The target was a DUF3253 domain-containing protein from Kushneria: MSDVSEHAIADTLMALAHRRGRDKSFCPSEAARTLFDESHWREHMADVRQVAADLARQGRLDMLSRGSLLSPDVAHSGPIRLRLC

The starting antibody Fv, with heavy (HC) and light (LC) chains each numbered sequentially, was: VH: EVQLQESGPSLVKPSQTLSLTCSVTGDSIRYAKWSWIRKFPGNKLEYMGYIYDEGYSEYHPSLKSRISITRDTSKNQYYLQLNSVTTEDTATYYCASGILDVWGAGTTVTVSS VL: DIVLTQSPATLSVTPGDSVSLSCRASQSSDKRLHWYQQKSHESPRLLIKYVNDRASGIPSRFSGSGSGTDFTLSINSVETEDFGMYFCQQRHGSTVTFGGGTKLEIK

Folding the sequences together gives this model.
């Protein structure tokens, strides 16, 4: 993670995670909607999911599918939620 | 490639403060979770705590009153301070990152008069 | 309190044998169960993360399985470099705990 926009995504994801606490999950789109304008945030979802996976590799976030914890290094194509690790 | 290396005294007297440094190369410590773990004689591992860039830290409950983990991003180092040590704090101390996937080589600290 | 109980404490085998190491958690880890190897005079090495996801560079003879509170590390055809200590590790909430370890030794 080496550019400013990735760091901004990471900061936003972690701020959301800390606001929700370990008991609640949130959707990655909340970070995208915070950082990007109403008409363009969907275009950044791949970047947000990649940064979320990087945070999970760093031990800072959980990635979840249907309530079950995912490894960030195993491919998953469905919806995910995030939670403070 | 990320590498971690512990440094500090190998001998500390009871009631003193143990201070260790973890030097990190190959990535910035600003954006990851940075942990301290120790291994006692007899091969028992204990997770001591962590720090990361949002100013968040958490410590093992038995250590909370005497442990501090801090960092200096300009030096790419993070630190362990353990106050009021006893002989029961004799251990090999490791720094580690992330989900404990990268570990330093370890440094053995003996607490003895 | 969160406790990880590893069994057996010591496992003596001949190279070529296949073995299973057990880790039982006092509380469910929801797949946040990792396995580490520590050889003499080395630092711990991550083998398996998230129950069954082999870490980078780990030989395929290592595999993990289990769910809930019961987890297994399997080594298919033990090699001489595999002897050493094996630890499981769980995070439950903010608490990180290691098991007491299994020593894998040559018979």
């Amino acid at each position: 993670m080496s550019d400013v926009s990735e760091h901004a995504i990471a900061d936003t994801l972690m701020a959301l995670a800390h606001r929700r606490g370990r008991d609640k999950s949130f959707c990655p789109s909340e970070a995208a909607r915070t950082l990007f304008d109403e008409s363009h945030w969907r275009e950044h979802m791949a970047d947000v999911r990649q940064v979320a996976a990087d945070l999970a590799r760093q031990g800072r976030l959980d990635m979840l599918s249907r309530g079950s914890l995912l490894s960030p290094d195993v491919a998953h194509s469905g919806p995910i939620r995030l939670r403070l690790c | 490639e990320v590498q971690l290396q512990e440094s500090g005294p190998s001998l500390v007297k009871p009631s003193q403060t143990l201070s260790l440094t973890c030097s990190v190369t190959g990535d910035s410590i600003r954006y990851a979770k940075w942990s301290w773990i120790r291994k006692f004689p007899g091969n028992k591992l204990e997770y001591m705590g962590y720090i990361y860039d949002e100013g968040y830290s958490e410590y093992h409950p038995s250590l909370k009153s005497r442990i501090s983990i801090t960092r200096d991003t300009s030096k790419n180092q993070y630190y362990l301070q353990l106050n009021s040590v006893t002989t029961e704090d004799t251990a090999t101390y490791y720094c580690a990152s992330g989900i404990l996937d990268v570990w330093g080589a370890g440094t053995t600290v003996t607490v003895s008069s | 309190d969160i406790v990880l109980t590893q069994s057996p404490a010591t496992l003596s085998v001949t190279p070529g044998d296949s073995v299973s190491l057990s880790c039982r958690a006092s509380q469910s880890s929801d797949k946040r169960l990792h396995w580490y190897q520590q050889k003499s005079h080395e630092s711990p090495r991550l083998l398996i993360k998230y129950v069954n996801d082999r870490a980078s560079g780990i030989p395929s003879r290592f595999s993990g399985s289990g769910s809930g509170t019961d987890f297994t590390l399997s080594i298919n055809s033990v090699e001489t470099e595999d002897f050493g200590m094996y630890f499981c590790q769980q995070r439950h909430g903010s608490t990180v705990t290691f098991g007491g370890g299994t020593k894998l030794e040559i018979k």

All structures and binding effects described here were computed, and however plausible, none was measured.

The first round changed Y to F at LC position 50, in CDR-L2, where the tyrosine lay against target L69, S71 and P72. Predicted affinity fell sharply from that of the starting design. No reliable complex emerged, suggesting that the hydroxyl mattered as well as the ring.

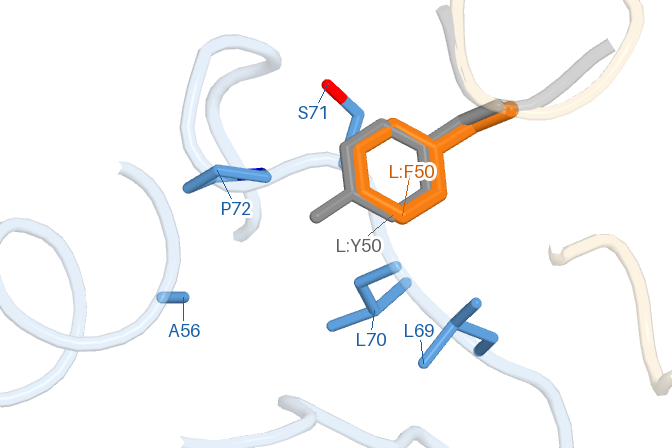
Y to F at LC position 50 near target L69, S71 and P72, with the old side chain gray, the new one orange and target residues blue. The close-ups each come from a single predicted structure, whose polar contacts are dashed; the text follows the consensus of the predictions, so the two can differ.

Round two changed E to G at HC position 54, a CDR-H2 residue without lasting target contact. The variant was predicted to engage the target far less strongly than the starting design. Its placement became uncertain, perhaps because glycine loosened the loop carrying HC Y52.

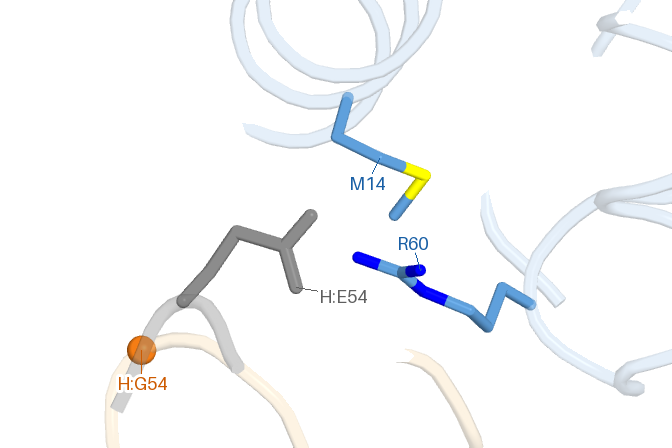
E to G at HC position 54, with target M14 and R60.

Round three changed R to A at LC position 91, in CDR-L3, where the arginine grazed target C85. The mutation probably made little difference to predicted binding and was not kept. Alanine made no steady contact, so the touch on C85 seemed dispensable.

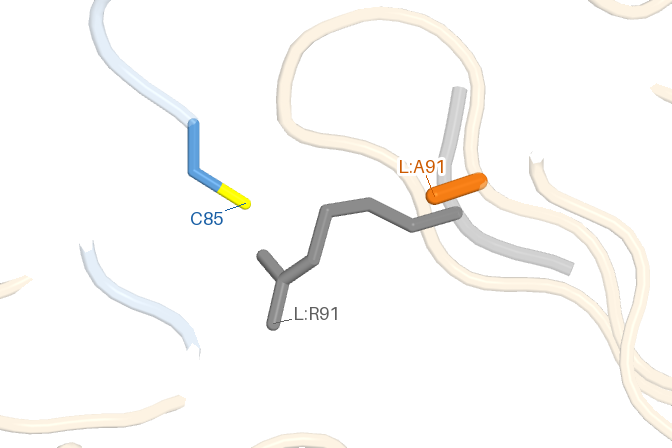
R to A at LC position 91, with target C85.

Round four changed G to Q at LC position 93, also in CDR-L3, where the glycine just reached target R22. This binder fell far short of the starting design in predicted binding. It had no dependable docked position, possibly because the loop lacked room for a side chain.

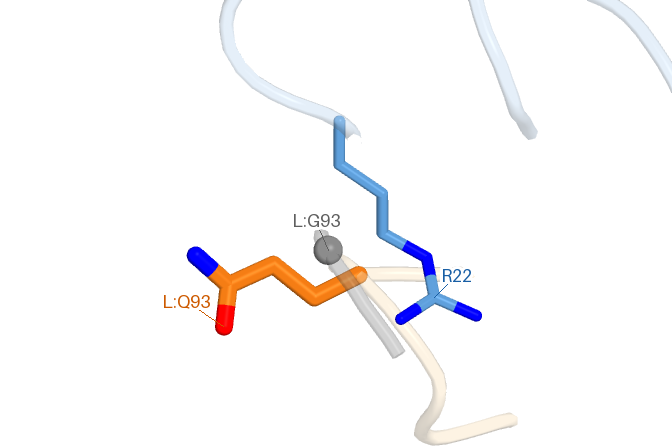
G to Q at LC position 93, with target R22.

Round five changed the same glycine beside target R22, this time G to W at LC position 93. Predicted affinity again dropped steeply. With neither glutamine nor tryptophan yielding a credible complex, the site seemed to need glycine's small size or backbone freedom.

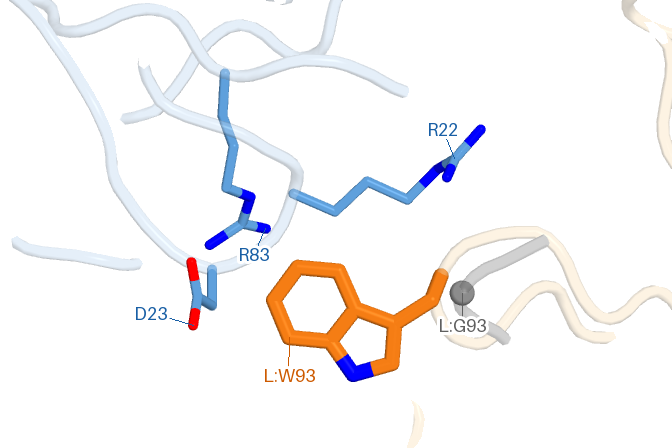
G to W at LC position 93, with target R22, D23 and R83.

Round six changed R to Q at LC position 91, replacing the arginine that brushed target C85. The variant was predicted to engage the target more strongly and became the best design so far. Glutamine had no steady contact, but LC D30 gained a hydrogen bond to the backbone of target L69, while HC Y52 lost its packing on target R60. Since alanine had not helped, charge removal alone was an unlikely explanation; glutamine may have supported the neighboring loops better.

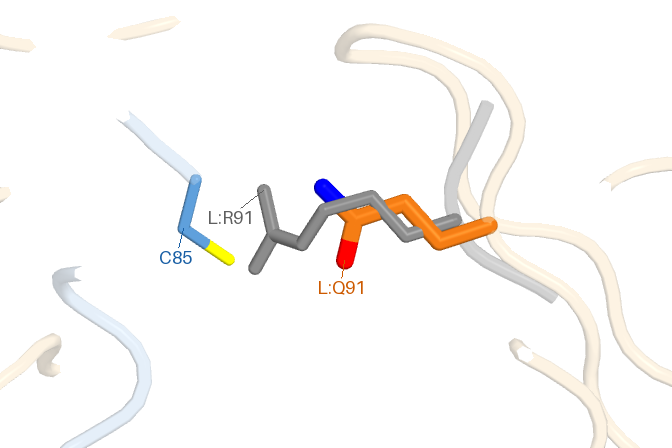
R to Q at LC position 91, with target C85.

Round seven changed D to E at LC position 53, in CDR-L2. The aspartate hydrogen-bonded to target S71 and packed against S71 and V74, close to the like-charged D73. The mutation probably impaired predicted binding. Glutamate kept the hydrogen bond and V74 contact and avoided D73, but no longer packed on S71. LC K49 also lost its packing on target D73, although HC Y52 regained target R60. The longer side chain apparently fitted this loop less snugly.

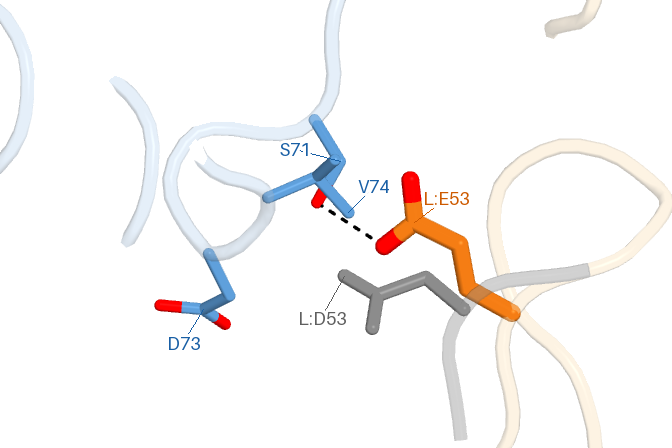
D to E at LC position 53, with target S71, D73 and V74.

Round eight changed Y to Q at LC position 50, removing the ring that rested on target L69, S71 and P72. This binder greatly underperformed the best design so far in predicted binding. No trustworthy complex formed. Taken with phenylalanine, this implied that neither polarity nor a ring sufficed alone.

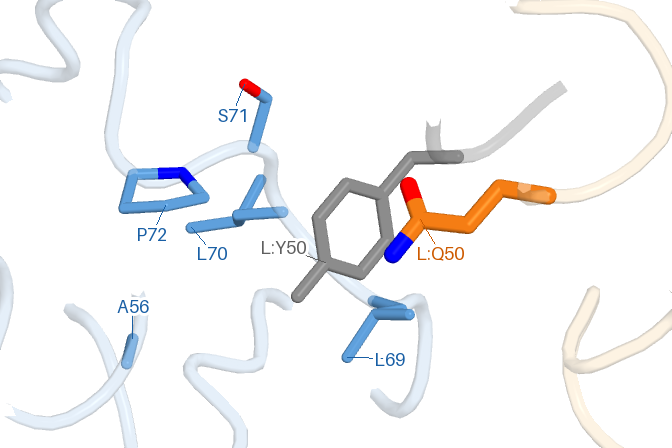
Y to Q at LC position 50, with target L69, S71 and P72.

Round nine changed R to G at LC position 32, in CDR-L1. The arginine formed a salt bridge with target D62 and packed on L69, but sat near the positive R83. Predicted affinity improved, and the mutation was carried forward alongside LC Q91. Glycine only skimmed L69, yet LC K31 took over the bridge to target D62, and LC D30 exchanged its hydrogen bond to target L69 for a bridge to R83. Removing bulk plausibly let the loop pair its charges better, even with K31 now near R83.

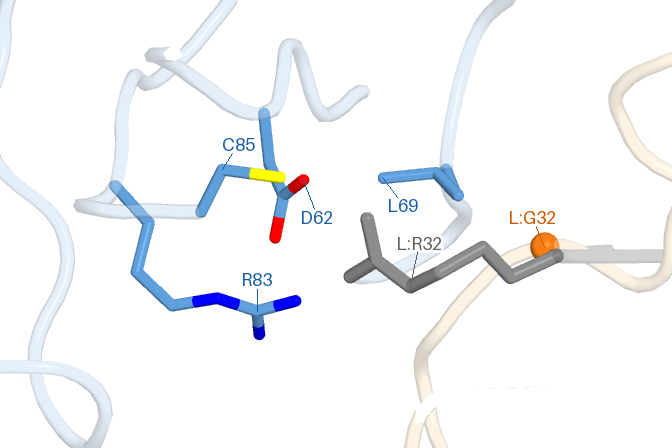
R to G at LC position 32, with target D62, L69 and R83.

Round ten retried D to E at LC position 53, beside target S71 and V74, on this new background. The variant was expected to engage the target less strongly than the best design so far. Packing on S71 again disappeared while the hydrogen bond survived, and new packing of LC K31 on target D62 evidently did not compensate.

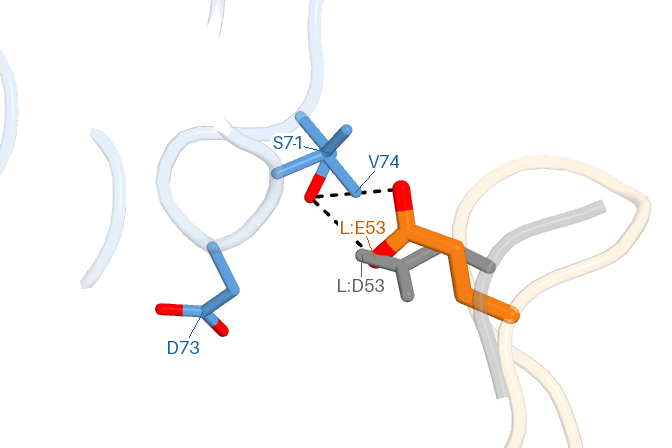
D to E at LC position 53, with target S71, D73 and V74.

Round eleven changed S to I at LC position 29, a CDR-L1 residue with no persistent target contact. The mutation probably impaired predicted binding severely. Isoleucine barely reached target L69, LC D30 returned to the L69 backbone, and the bridges from LC D30 and K31 to target R83 and D62 vanished. The branched, nonpolar side chain likely disturbed the loop's new arrangement.

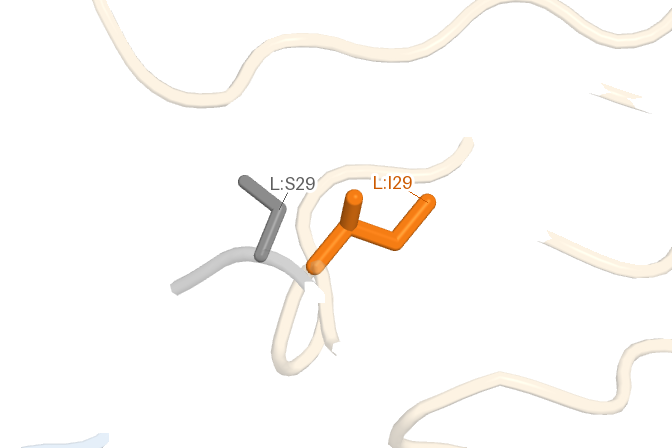
S to I at LC position 29, with no target residue near enough to draw.

Round twelve changed V to A at LC position 51, a CDR-L2 residue that made no steady target contact. This binder trailed the best design so far in predicted binding. Alanine also stayed clear of the target, but the same salt bridges were lost as LC D30 settled against target S68 and L69. Valine may have been bracing CDR-L1.

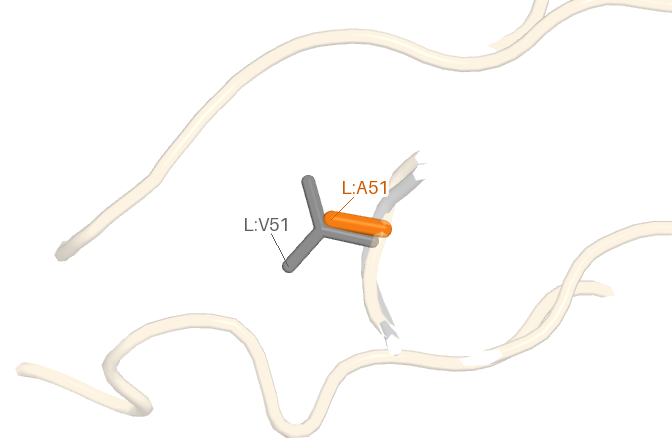
V to A at LC position 51, with no target residue near enough to draw.

Round thirteen changed G to L at LC position 32, where the glycine lightly touched target L69. Predicted affinity diminished greatly. The complex could not be modelled with confidence, consistent with leucine crowding the loop while lacking the original arginine's ability to pair with target D62.

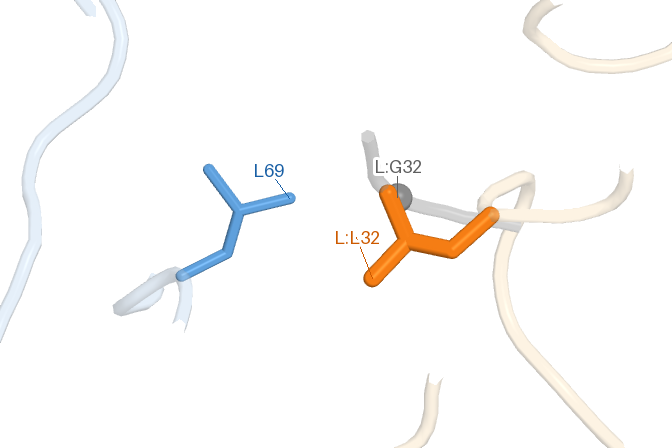
G to L at LC position 32, with target L69.

Round fourteen changed W to L at HC position 34, a CDR-H1 residue with no stable target contact. The variant was predicted to engage the target more strongly and became the best design so far. Leucine made no contact either, and HC A32 and K33 lost their packing and backbone hydrogen bond, respectively, with target Q58. The contacts did not explain the gain, which may have arisen from packing within the antibody.

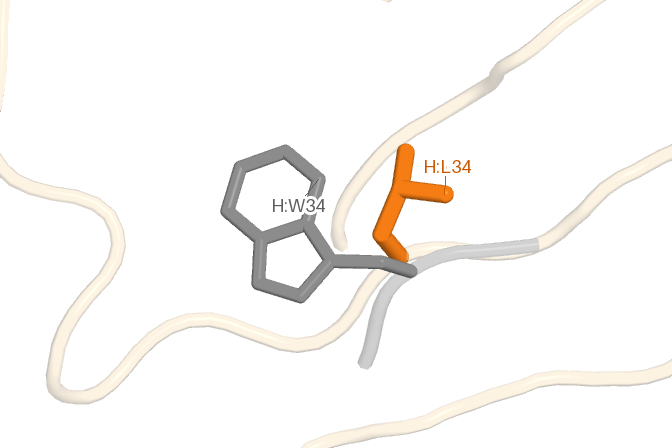
W to L at HC position 34, with no target residue near enough to draw.

Round fifteen changed Y to R at HC position 52, in CDR-H2, where the tyrosine packed against target M14 and R60 and hydrogen-bonded to H18. The mutation probably weakened predicted binding greatly. Arginine abandoned those contacts, hydrogen-bonding to the backbone of target C85 and approaching the like-charged R22. A salt bridge from HC D53 to target R60 appeared, but seemingly could not offset the lost aromatic packing and added repulsion.

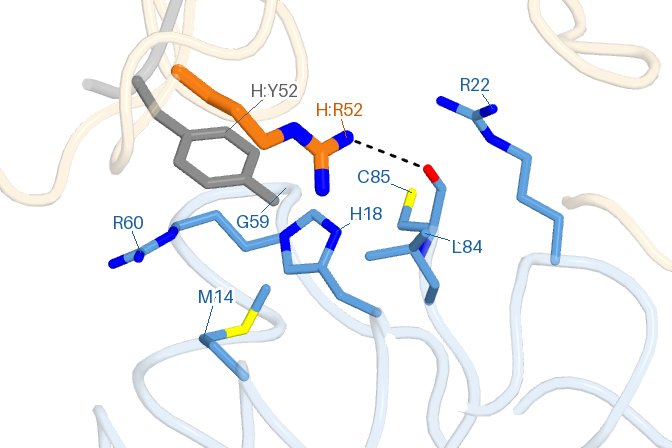
Y to R at HC position 52, with target M14, H18, R22, R60 and C85.

Round sixteen revisited E to G at HC position 54, where the glutamate still had no steady target contact. This binder underperformed the best design so far in predicted binding. Glycine contacted nothing consistently, and HC Y52 lost its hydrogen bond to target H18, supporting the idea that glutamate helped hold CDR-H2 in shape.

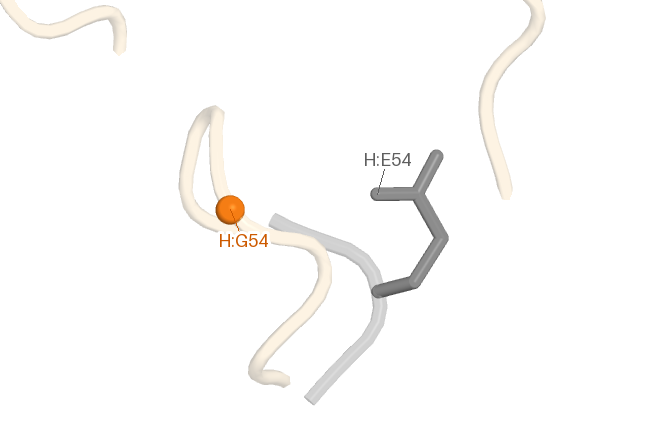
E to G at HC position 54, with the old binder laid onto the new pose and no target residue near enough to draw.

Round seventeen returned to S to I at LC position 29, where the serine still lacked a lasting target contact. Predicted affinity diminished relative to the best design so far. Isoleucine grazed target L69, LC D30 shifted onto target S68 and L69, and the bridges to target R83 and D62 broke again, pointing to the same loop disturbance.

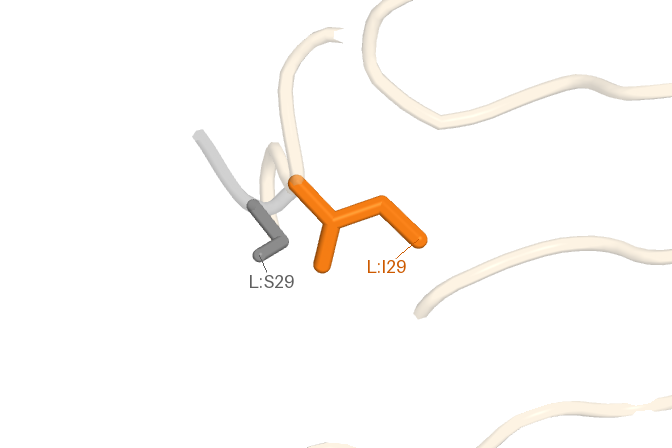
S to I at LC position 29, with no target residue near enough to draw.

The best design overall came from round fourteen and combined R to Q at LC position 91, R to G at LC position 32 and W to L at HC position 34. It had a confidently modelled interface and was predicted to bind far better than the starting design.

Its sequence was: VH: EVQLQESGPSLVKPSQTLSLTCSVTGDSIRYAKLSWIRKFPGNKLEYMGYIYDEGYSEYHPSLKSRISITRDTSKNQYYLQLNSVTTEDTATYYCASGILDVWGAGTTVTVSS VL: DIVLTQSPATLSVTPGDSVSLSCRASQSSDKGLHWYQQKSHESPRLLIKYVNDRASGIPSRFSGSGSGTDFTLSINSVETEDFGMYFCQQQHGSTVTFGGGTKLEIK

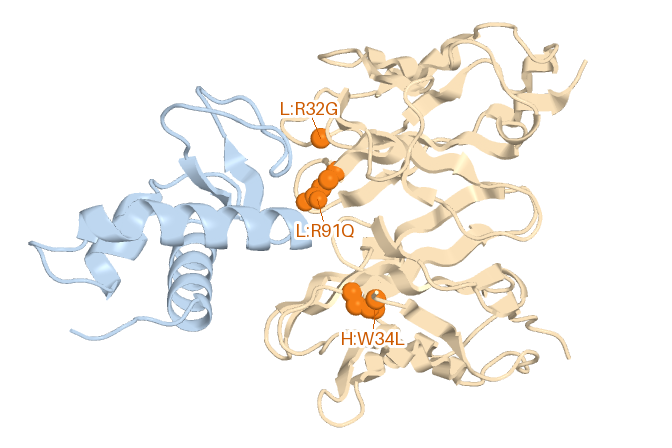
The final complex, with the target pale blue, the binder pale orange and the side chains that differ from the start as orange spheres.

Overall, the predictions favored tyrosine at LC position 50, against target L69, S71 and P72, and at HC position 52, against target M14, H18 and R60. They preferred the short aspartate at LC position 53 for target S71, and complementary charges from LC D30 and K31 for target R83 and D62, apparently enabled by LC G32. The final interface also used HC Y31 at target H7 and R60, HC K33 at target G59, HC Y56 at target H18, and salt bridges from HC E58 to target R22 and LC K49 to target D73, although these positions were never varied.

Around those contacts, the predictions favored LC Q91 and HC L34, and retaining LC S29, LC V51 and HC E54, none of which steadily touched the target. They argued against bulky side chains at LC positions 32 and 93, arginine at HC position 52, and mutations that pulled CDR-L1 away from its charged partners.